# Substitutions in a minibinder designed against a DUF4936 family protein

Target, a DUF4936 family protein from Undibacterium: MDCYIYYKTTAEHESQVIACTKLLQQAVAETMGLQMRLQRRPEAGAGLLTWMEIYRDIPADFHSSLTKLINQHKLISLISGERHAEYFMDALVCA

Starting design, an 85-residue minibinder: MSPRSLSELAELEPDRILEELAWEFGEFLEEVAGKGREEAERMYMEFFWELLDLEDEVAARSGSPRVIERIEELMREILRRMSAL

The two are predicted to dock like this:
Amino acid sequence: MDCYIYYKTTAEHESQVIACTKLLQQAVAETMGLQMRLQRRPEAGAGLLTWMEIYRDIPADFHSSLTKLINQHKLISLISGERHAEYFMDALVCA
Amino acid sequence: MSPRSLSELAELEPDRILEELAWEFGEFLEEVAGKGREEAERMYMEFFWELLDLEDEVAARSGSPRVIERIEELMREILRRMSAL
């Protein structure tokens, strides 16, 4: 199962977002053994930057664990609008 | 360039947006099918960003619920395909 999280921030907050997501990436690696990929659109639209966090092969308790970590970080205060999360199951059952 | 910036479609009437979006998505799927995994991922991500821009422009203009819902369906489909790579 994979999770994609995307949200917008003001371009003014770019450095703060990078700093917060680096701390989150480290916490995710330490507590869940997961590697977070962070991508950002190359260009801002209407003064907003769009970010995507990508998590692959997440554990069953990923949502609750990530929520605890996010609540410990200031990233939420930097987000403009909604923080979107989409989850996808592996459709293939491999033996 | 064909509406290479999907956000330009927001100027059209809702039914026309849906028709043009269906065409663009079909052409995109044909083009990405011939690519390797890493190039396909890059192309899916780029198309996702284009859909997000279109959604913002539609919301700022007509705000058509039908069009917005369809765009969000396509955005989820792009992420699903990218996850399946």
């Amino acid at each position: 199962m994979d999770c994609y999280i995307y949200y917008k921030t003001t371009a003014e907050h770019e450095s703060q977002v990078i700093a917060c997501t680096k701390l989150l990436q480290q916490a995710v690696a330490e507590t869940m053994g997961l590697q977070m990929r962070l991508q950002r659109r190359p260009e801002a639209g209407a003064g907003l930057l769009t970010w995507m966090e990508i998590y692959r092969d997440i554990p069953a308790d990923f949502h609750s664990s990530l929520t605890k970590l996010i609540n410990q970080h200031k990233l939420i205060s930097l987000i403009s609008g909604e923080r979107h999360a989409e989850y996808f199951m592996d459709a293939l059952v491999c033996a | 360039m064909s509406p290479r910036s999907l956000s330009e479609l927001a100027e059209l009437e809702p039914d026309r947006i849906l028709e043009e979006l269906a065409w663009e998505f079909g052409e995109f799927l044909e083009e990405v099918a011939g690519k390797g995994r890493e190039e396909a991922e890059r192309m899916y991500m780029e198309f996702f960003w284009e859909l997000l821009d279109l959604e913002d422009e539609v919301a700022a203009r007509s705000g058509s619920p039908r069009v917005i819902e369809r765009i969000e369906e396509l955005m989820r489909e792009i992420l699903r395909r990218m996850s399946a790579l």

The site is a face of the target's strands and an adjoining loop, where Tyr4, Tyr6, Met52 and Phe88 offer a largely nonpolar surface and Lys8, Arg37, Arg41 and Arg56 supply positive charge. The binder meets it with its third and fourth helices. All structures, and all gains, losses and neutral effects, are computational estimates rather than measurements. Each trial is built on and compared with the working design, the best one so far.

## Trial 1: L79M

The predicted effect of L79M is negative. Binder Leu79, in helix 4, rests against target Tyr4, Met52, Glu86 and Phe88. Methionine reaches Tyr6 but leaves Met52, and its flexible, unbranched chain may fill this space less snugly.

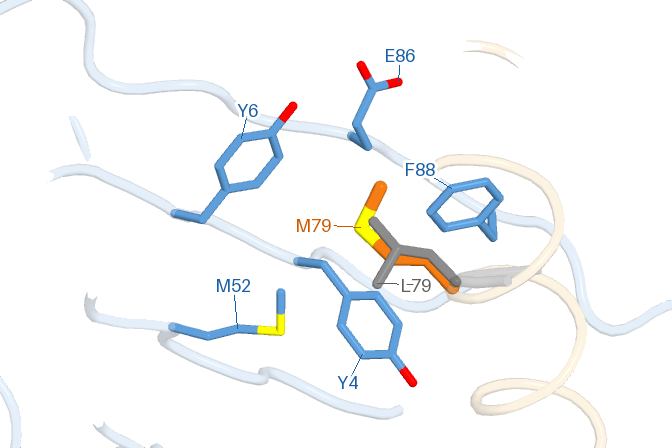
L79M beside target Tyr4, Tyr6, Met52, Glu86 and Phe88, with the old side chain gray, the new one orange and target residues blue. Here and below, any dashes link polar atoms that lie close in one sampled model; a bond that most other predictions lack is treated as absent in the text.

## Trial 2: S83T

S83T also has a negative predicted effect. Binder Ser83, in helix 4, hydrogen-bonds to target Asp2 and lies against Tyr4 and Phe88. Threonine hydrogen-bonds to Tyr4 but only touches Asp2, suggesting that the added methyl group disturbs a useful polar contact.

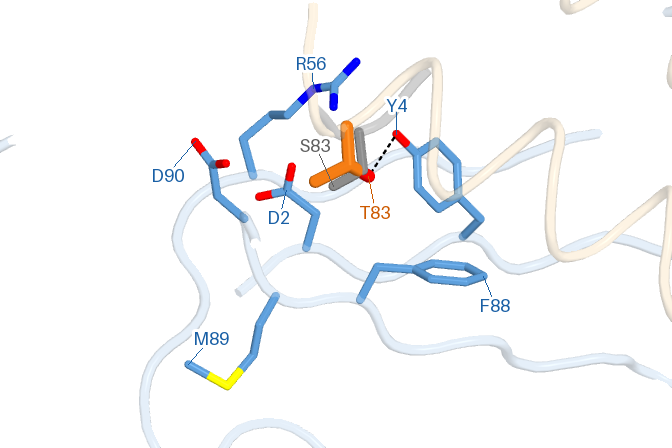
S83T near target Asp2, Tyr4 and Phe88.

## Trial 3: L79V

For L79V, the predicted effect is strongly negative, and no reliable binding arrangement emerges. Valine is shorter than the binder's leucine and less suited to a helix, so it probably cannot span the space between target Tyr4, Met52 and Phe88.

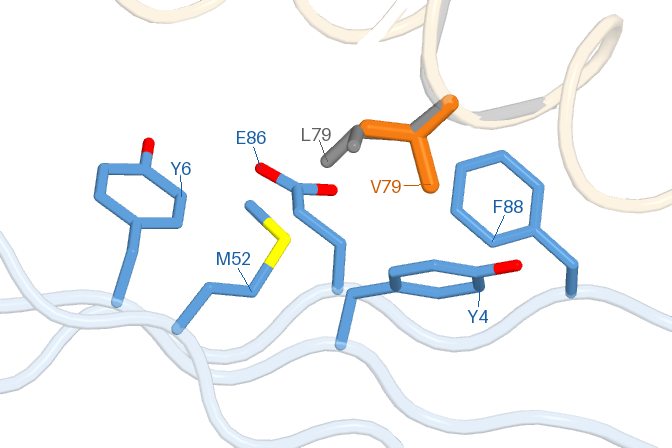
L79V among target Tyr4, Tyr6, Met52, Glu86 and Phe88.

## Trial 4: D53A

D53A has a positive predicted effect and enters the working design. Binder Asp53, in helix 3, forms a salt bridge with target Arg41, which alanine only grazes. Meanwhile, binder Trp49 gains contacts with target Arg40 and Pro42, and binder Met45 with target Gln39. The small, helix-favoring alanine may let the helix settle closer, while binder Asp56 now pairs with Arg41.

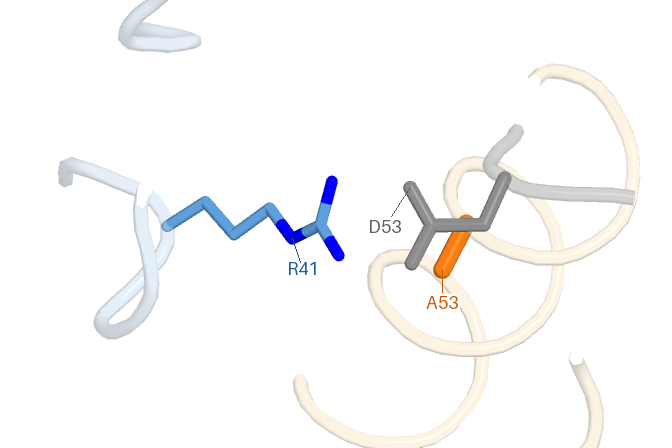
D53A beside target Arg41.

## Trial 5: D56H

With D56H, the predicted effect is strongly negative. Binder Asp56, in helix 3, forms salt bridges with target Lys8 and Arg41. The histidine variant has no dependable placement, plausibly because a mostly uncharged ring cannot replace that attraction.

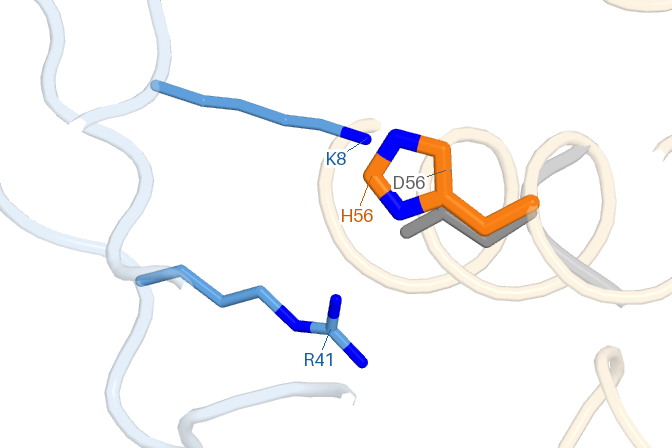
D56H, laid onto the earlier design's pose, with target Lys8 and Arg41.

## Trial 6: W49F

The predicted effect of W49F is negative. Binder Trp49, in helix 3, spreads across target Arg40, Arg41, Pro42, Thr50 and Met52. The smaller phenylalanine ring no longer reaches Pro42 or Met52, which likely accounts for the loss in this background.

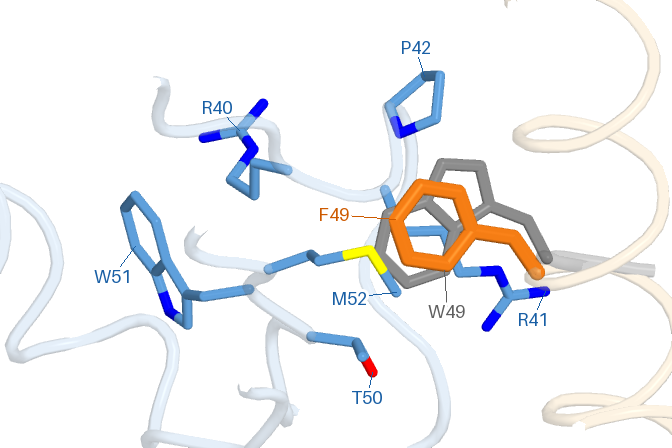
W49F near target Arg40, Arg41, Pro42, Thr50 and Met52.

## Trial 7: W49F/S62T

Together, W49F/S62T give a negative predicted effect. Phenylalanine again misses target Pro42 and Met52, while binder loop position 62 has no lasting target contact as serine or threonine. Binder Arg37 also approaches the like-charged target Arg56. The result resembles that of W49F alone.

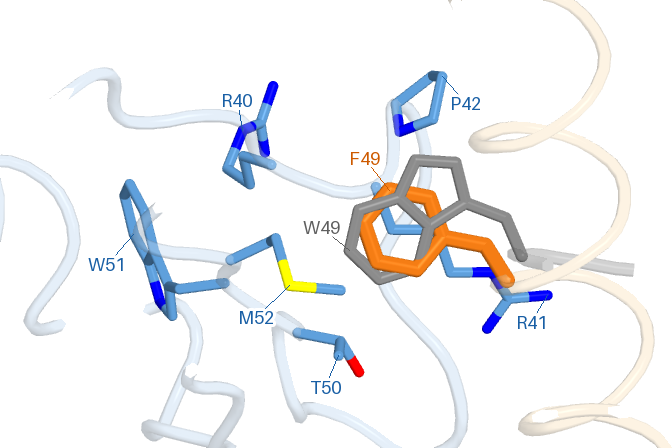
W49F near target Arg40, Arg41, Pro42, Thr50 and Met52.

## Trial 8: E41M/M75K

The predicted effect is negative for E41M/M75K. Binder Glu41, in helix 3, bridges target Arg37 and Arg56, whereas methionine only brushes Arg56. In helix 4, lysine keeps binder Met75's contact with target Tyr6 and adds a hydrogen bond, but brings positive charge to an already basic site. Binder Leu52 also loses touch with target Thr50. Either substitution could be responsible.

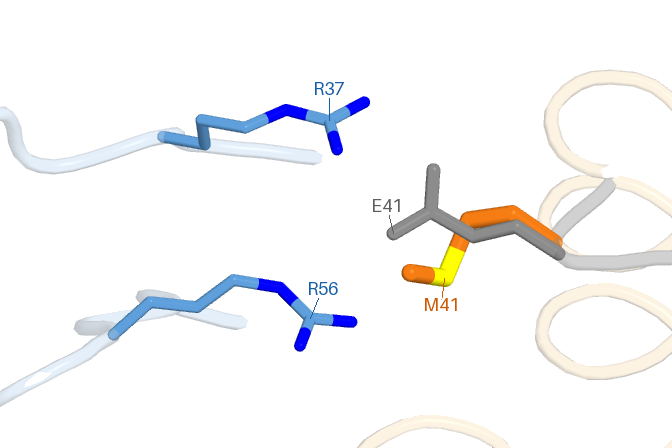
E41M with target Arg37 and Arg56.

## Trial 9: D56N/M82I

D56N/M82I has a strongly negative predicted effect, leaving no credible model of the complex. Asparagine removes the charge that pairs binder Asp56 with target Lys8 and Arg41. Isoleucine replaces binder Met82, which lies against target Tyr4 and makes a backbone hydrogen bond with target Arg56. Charge loss would fit the D56H result, but the two substitutions are not separated.

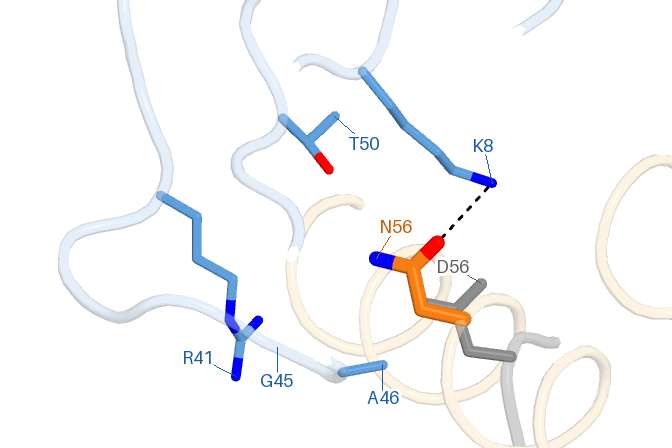
D56N near target Lys8, Arg41 and Thr50.

## Trial 10: W49Q

For W49Q, the predicted effect is strongly negative, and the binder cannot be placed with confidence. Flexible, polar glutamine presumably cannot reproduce the broad, flat surface that tryptophan presents to target Arg41, Thr50, Met52 and their neighbors.

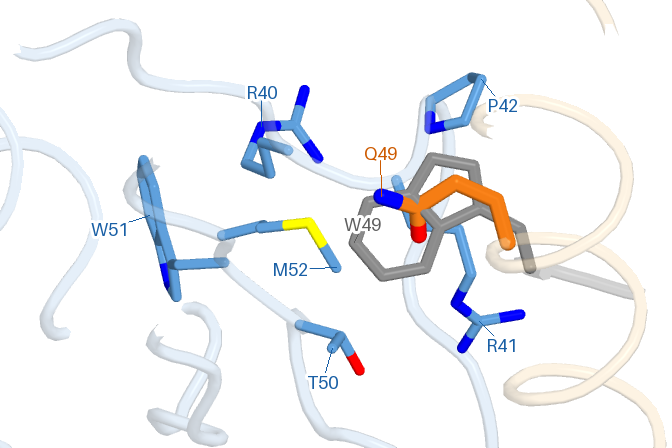
W49Q near target Arg40, Arg41, Pro42, Thr50 and Met52.

## Trial 11: E41Q/L52H

The predicted effect of E41Q/L52H is neutral, and the working design stays as it is. Glutamine trades binder Glu41's two salt bridges for a hydrogen bond to target Arg56. Histidine keeps binder Leu52's contact with target Thr50 and adds hydrogen bonds to target Arg41. A loss and a gain may cancel, though neither substitution is tested alone.

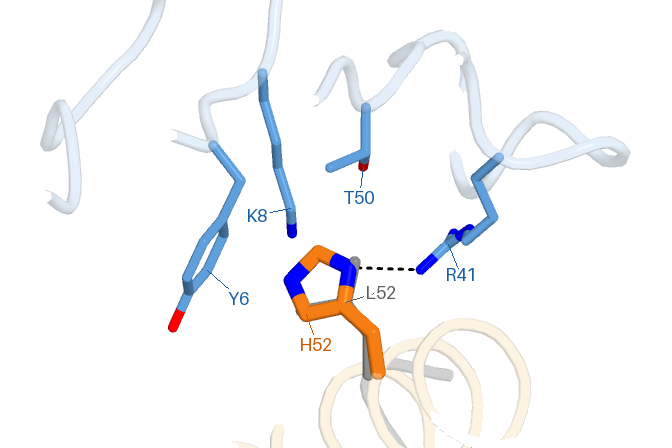
L52H with target Tyr6, Lys8, Arg41 and Thr50.

## Trial 12: S5N

S5N is predicted to be neutral and is not kept. Neither serine nor asparagine at this binder loop position makes sustained contact with the target.

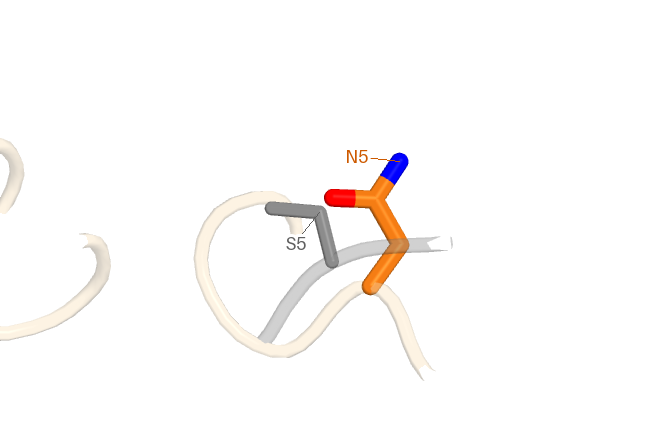
S5N, with no target residue close enough to be drawn.

## Trial 13: W49K

W49K produces a strongly negative predicted effect, with no reliable bound structure. Lysine removes the binder's aromatic ring and would put positive charge near target Arg40 and Arg41. Since uncharged glutamine fares similarly, losing the ring may be explanation enough.

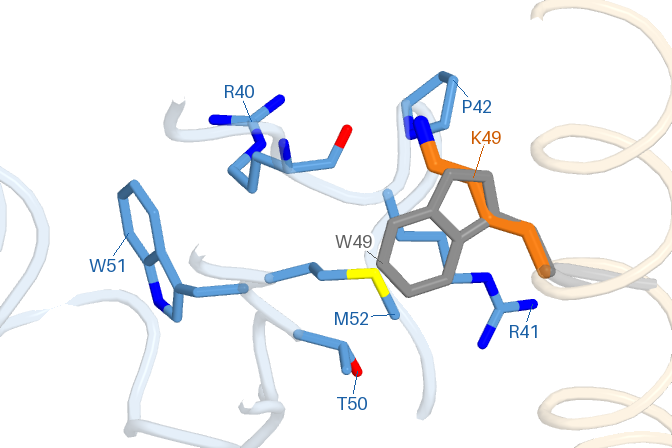
W49K, laid onto the earlier design's pose, near target Arg40, Arg41, Thr50 and Met52.

## Trial 14: W49F/E69R

The predicted effect of W49F/E69R is negative. Phenylalanine once more gives up target Pro42 and Met52. Binder position 69, in helix 4, has no persistent target contact with either charge, and the reversal does not rescue the smaller ring.

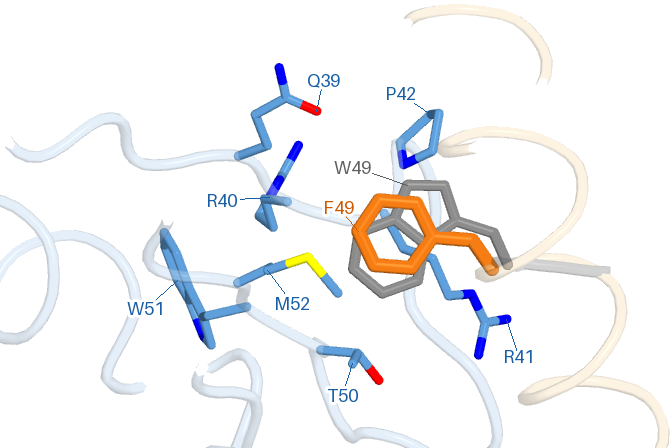
W49F near target Gln39, Arg41, Pro42, Thr50 and Met52.

## Trial 15: L52D

For L52D, the predicted effect is strongly positive, and the substitution joins D53A in the working design. Binder Leu52, in helix 3, touches only target Thr50. Aspartate keeps that contact, adds a hydrogen bond to Thr50, and forms salt bridges with target Lys8 and Arg41. A short acid appears to match this polar, basic patch much better than a hydrocarbon does. Binder Trp49 also gains contact with target Gln39, and binder Leu79 with target Tyr6.

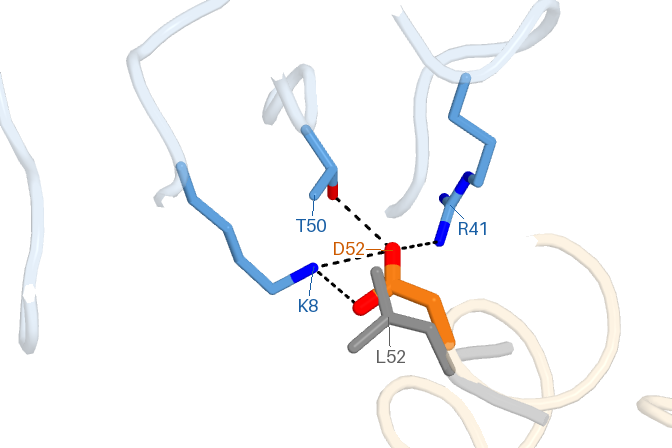
L52D with target Lys8, Arg41 and Thr50.

## Trial 16: D56E

D56E has a neutral predicted effect and is not retained. Glutamate preserves the binder's salt bridges to target Lys8 and Arg41, and reaches target Gly45 and Ala46, hydrogen-bonding to the latter's backbone. These extra contacts bring no net gain, suggesting that charge matters more than length here.

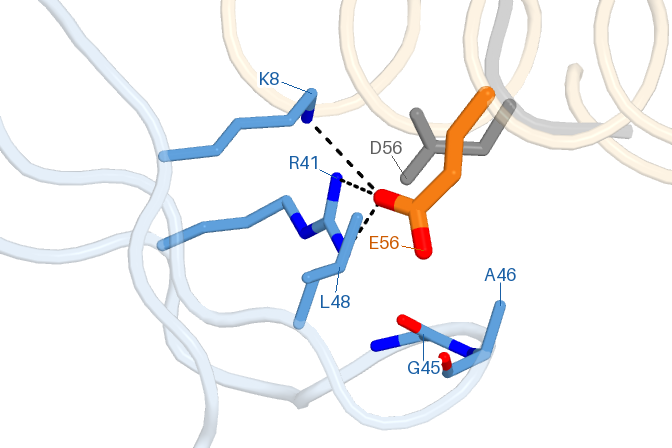
D56E near target Lys8, Arg41, Gly45 and Ala46.

## Trial 17: M1S/M45I

The predicted effect is positive for M1S/M45I, and both substitutions enter the working design. Binder position 1 has no regular target contact before or after. In helix 3, binder Met45 lies against target Met52, whereas isoleucine rests on target Gln39; binder Met75 also leaves target Tyr6. Position 45 is the likelier contributor given its location, but it is not isolated, and the contacts do not clearly explain the gain.

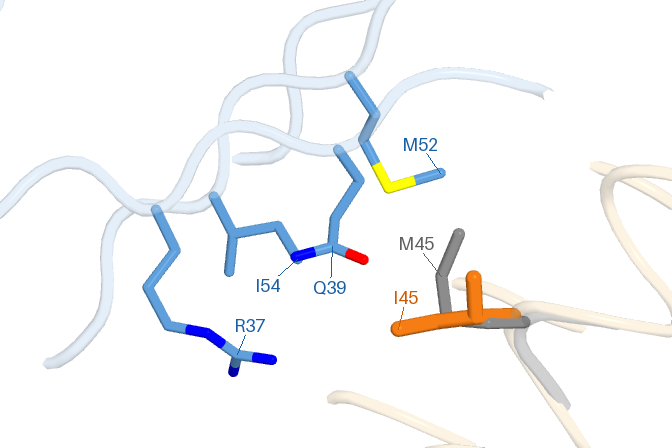
M45I with target Arg37, Gln39, Met52 and Ile54.

## Trial 18: W49F

In this background, the predicted effect of W49F is neutral, and tryptophan stays. Phenylalanine touches target Gln39, Arg40, Arg41 and Thr50 but still misses Pro42 and Met52. The substitutions adopted since the earlier W49F trials may make the interface less dependent on the larger ring.

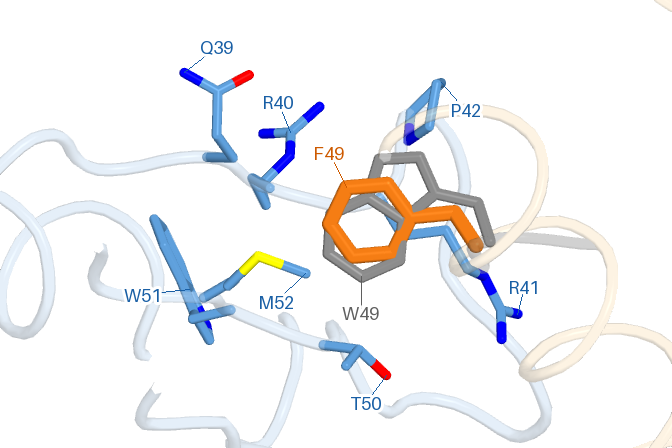
W49F near target Gln39, Arg40, Arg41, Pro42, Thr50 and Met52.

## Trial 19: D56Y

D56Y has a negative predicted effect. Tyrosine exchanges the salt bridges to target Lys8 and Arg41 for contact with target Ala46, and binder Asp52 packs less closely against Arg41. The loss is milder than with D56H, perhaps because Asp52 now supplies another acid nearby.

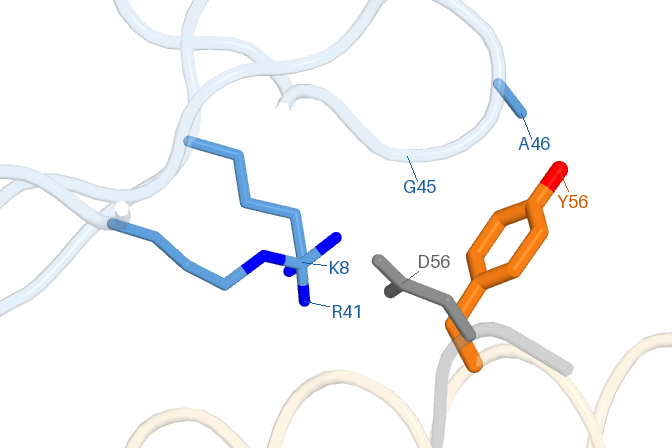
D56Y near target Lys8, Arg41, Gly45 and Ala46.

## The final design

The best design overall carries M1S/M45I/L52D/D53A. It is predicted to be much better than the start, and its interface is modelled with confidence.

Final sequence: SSPRSLSELAELEPDRILEELAWEFGEFLEEVAGKGREEAERMYIEFFWELDALEDEVAARSGSPRVIERIEELMREILRRMSAL

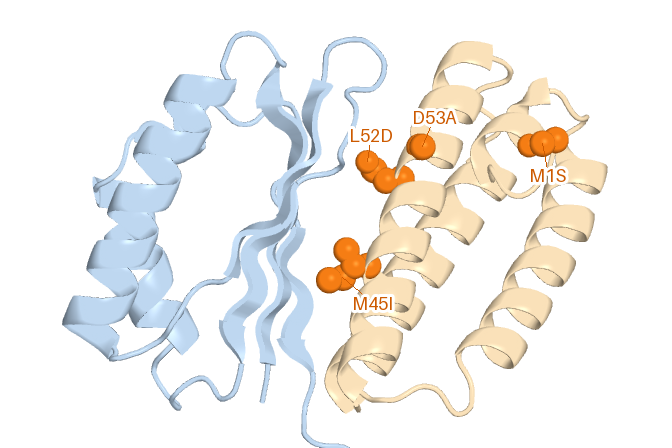
The final complex, with the target pale blue, the binder pale orange and side chains that differ from the start as orange spheres.

## What the target wants from a binder

The predictions favor acids facing target Lys8 and Arg41: aspartate at binder position 52, and aspartate or glutamate at 56. Uncharged replacements at 56 fare worse. Placement appears to matter, since alanine is preferred to aspartate at 53. Binder Glu41 pairs with target Arg37 and Arg56, although its contribution is never isolated.

The predictions also favor an aromatic ring at binder position 49, with tryptophan the most dependable, phenylalanine tolerated only in the final background, and glutamine and lysine to be avoided. Beside it, binder Ile45 meets target Gln39, and the untested binder Phe48 covers target Tyr6 and Met52. In helix 4, leucine at 79 suits the surface around target Tyr4 and Phe88 better than methionine and far better than valine, while serine at 83, hydrogen-bonded to target Asp2, is preferred to threonine.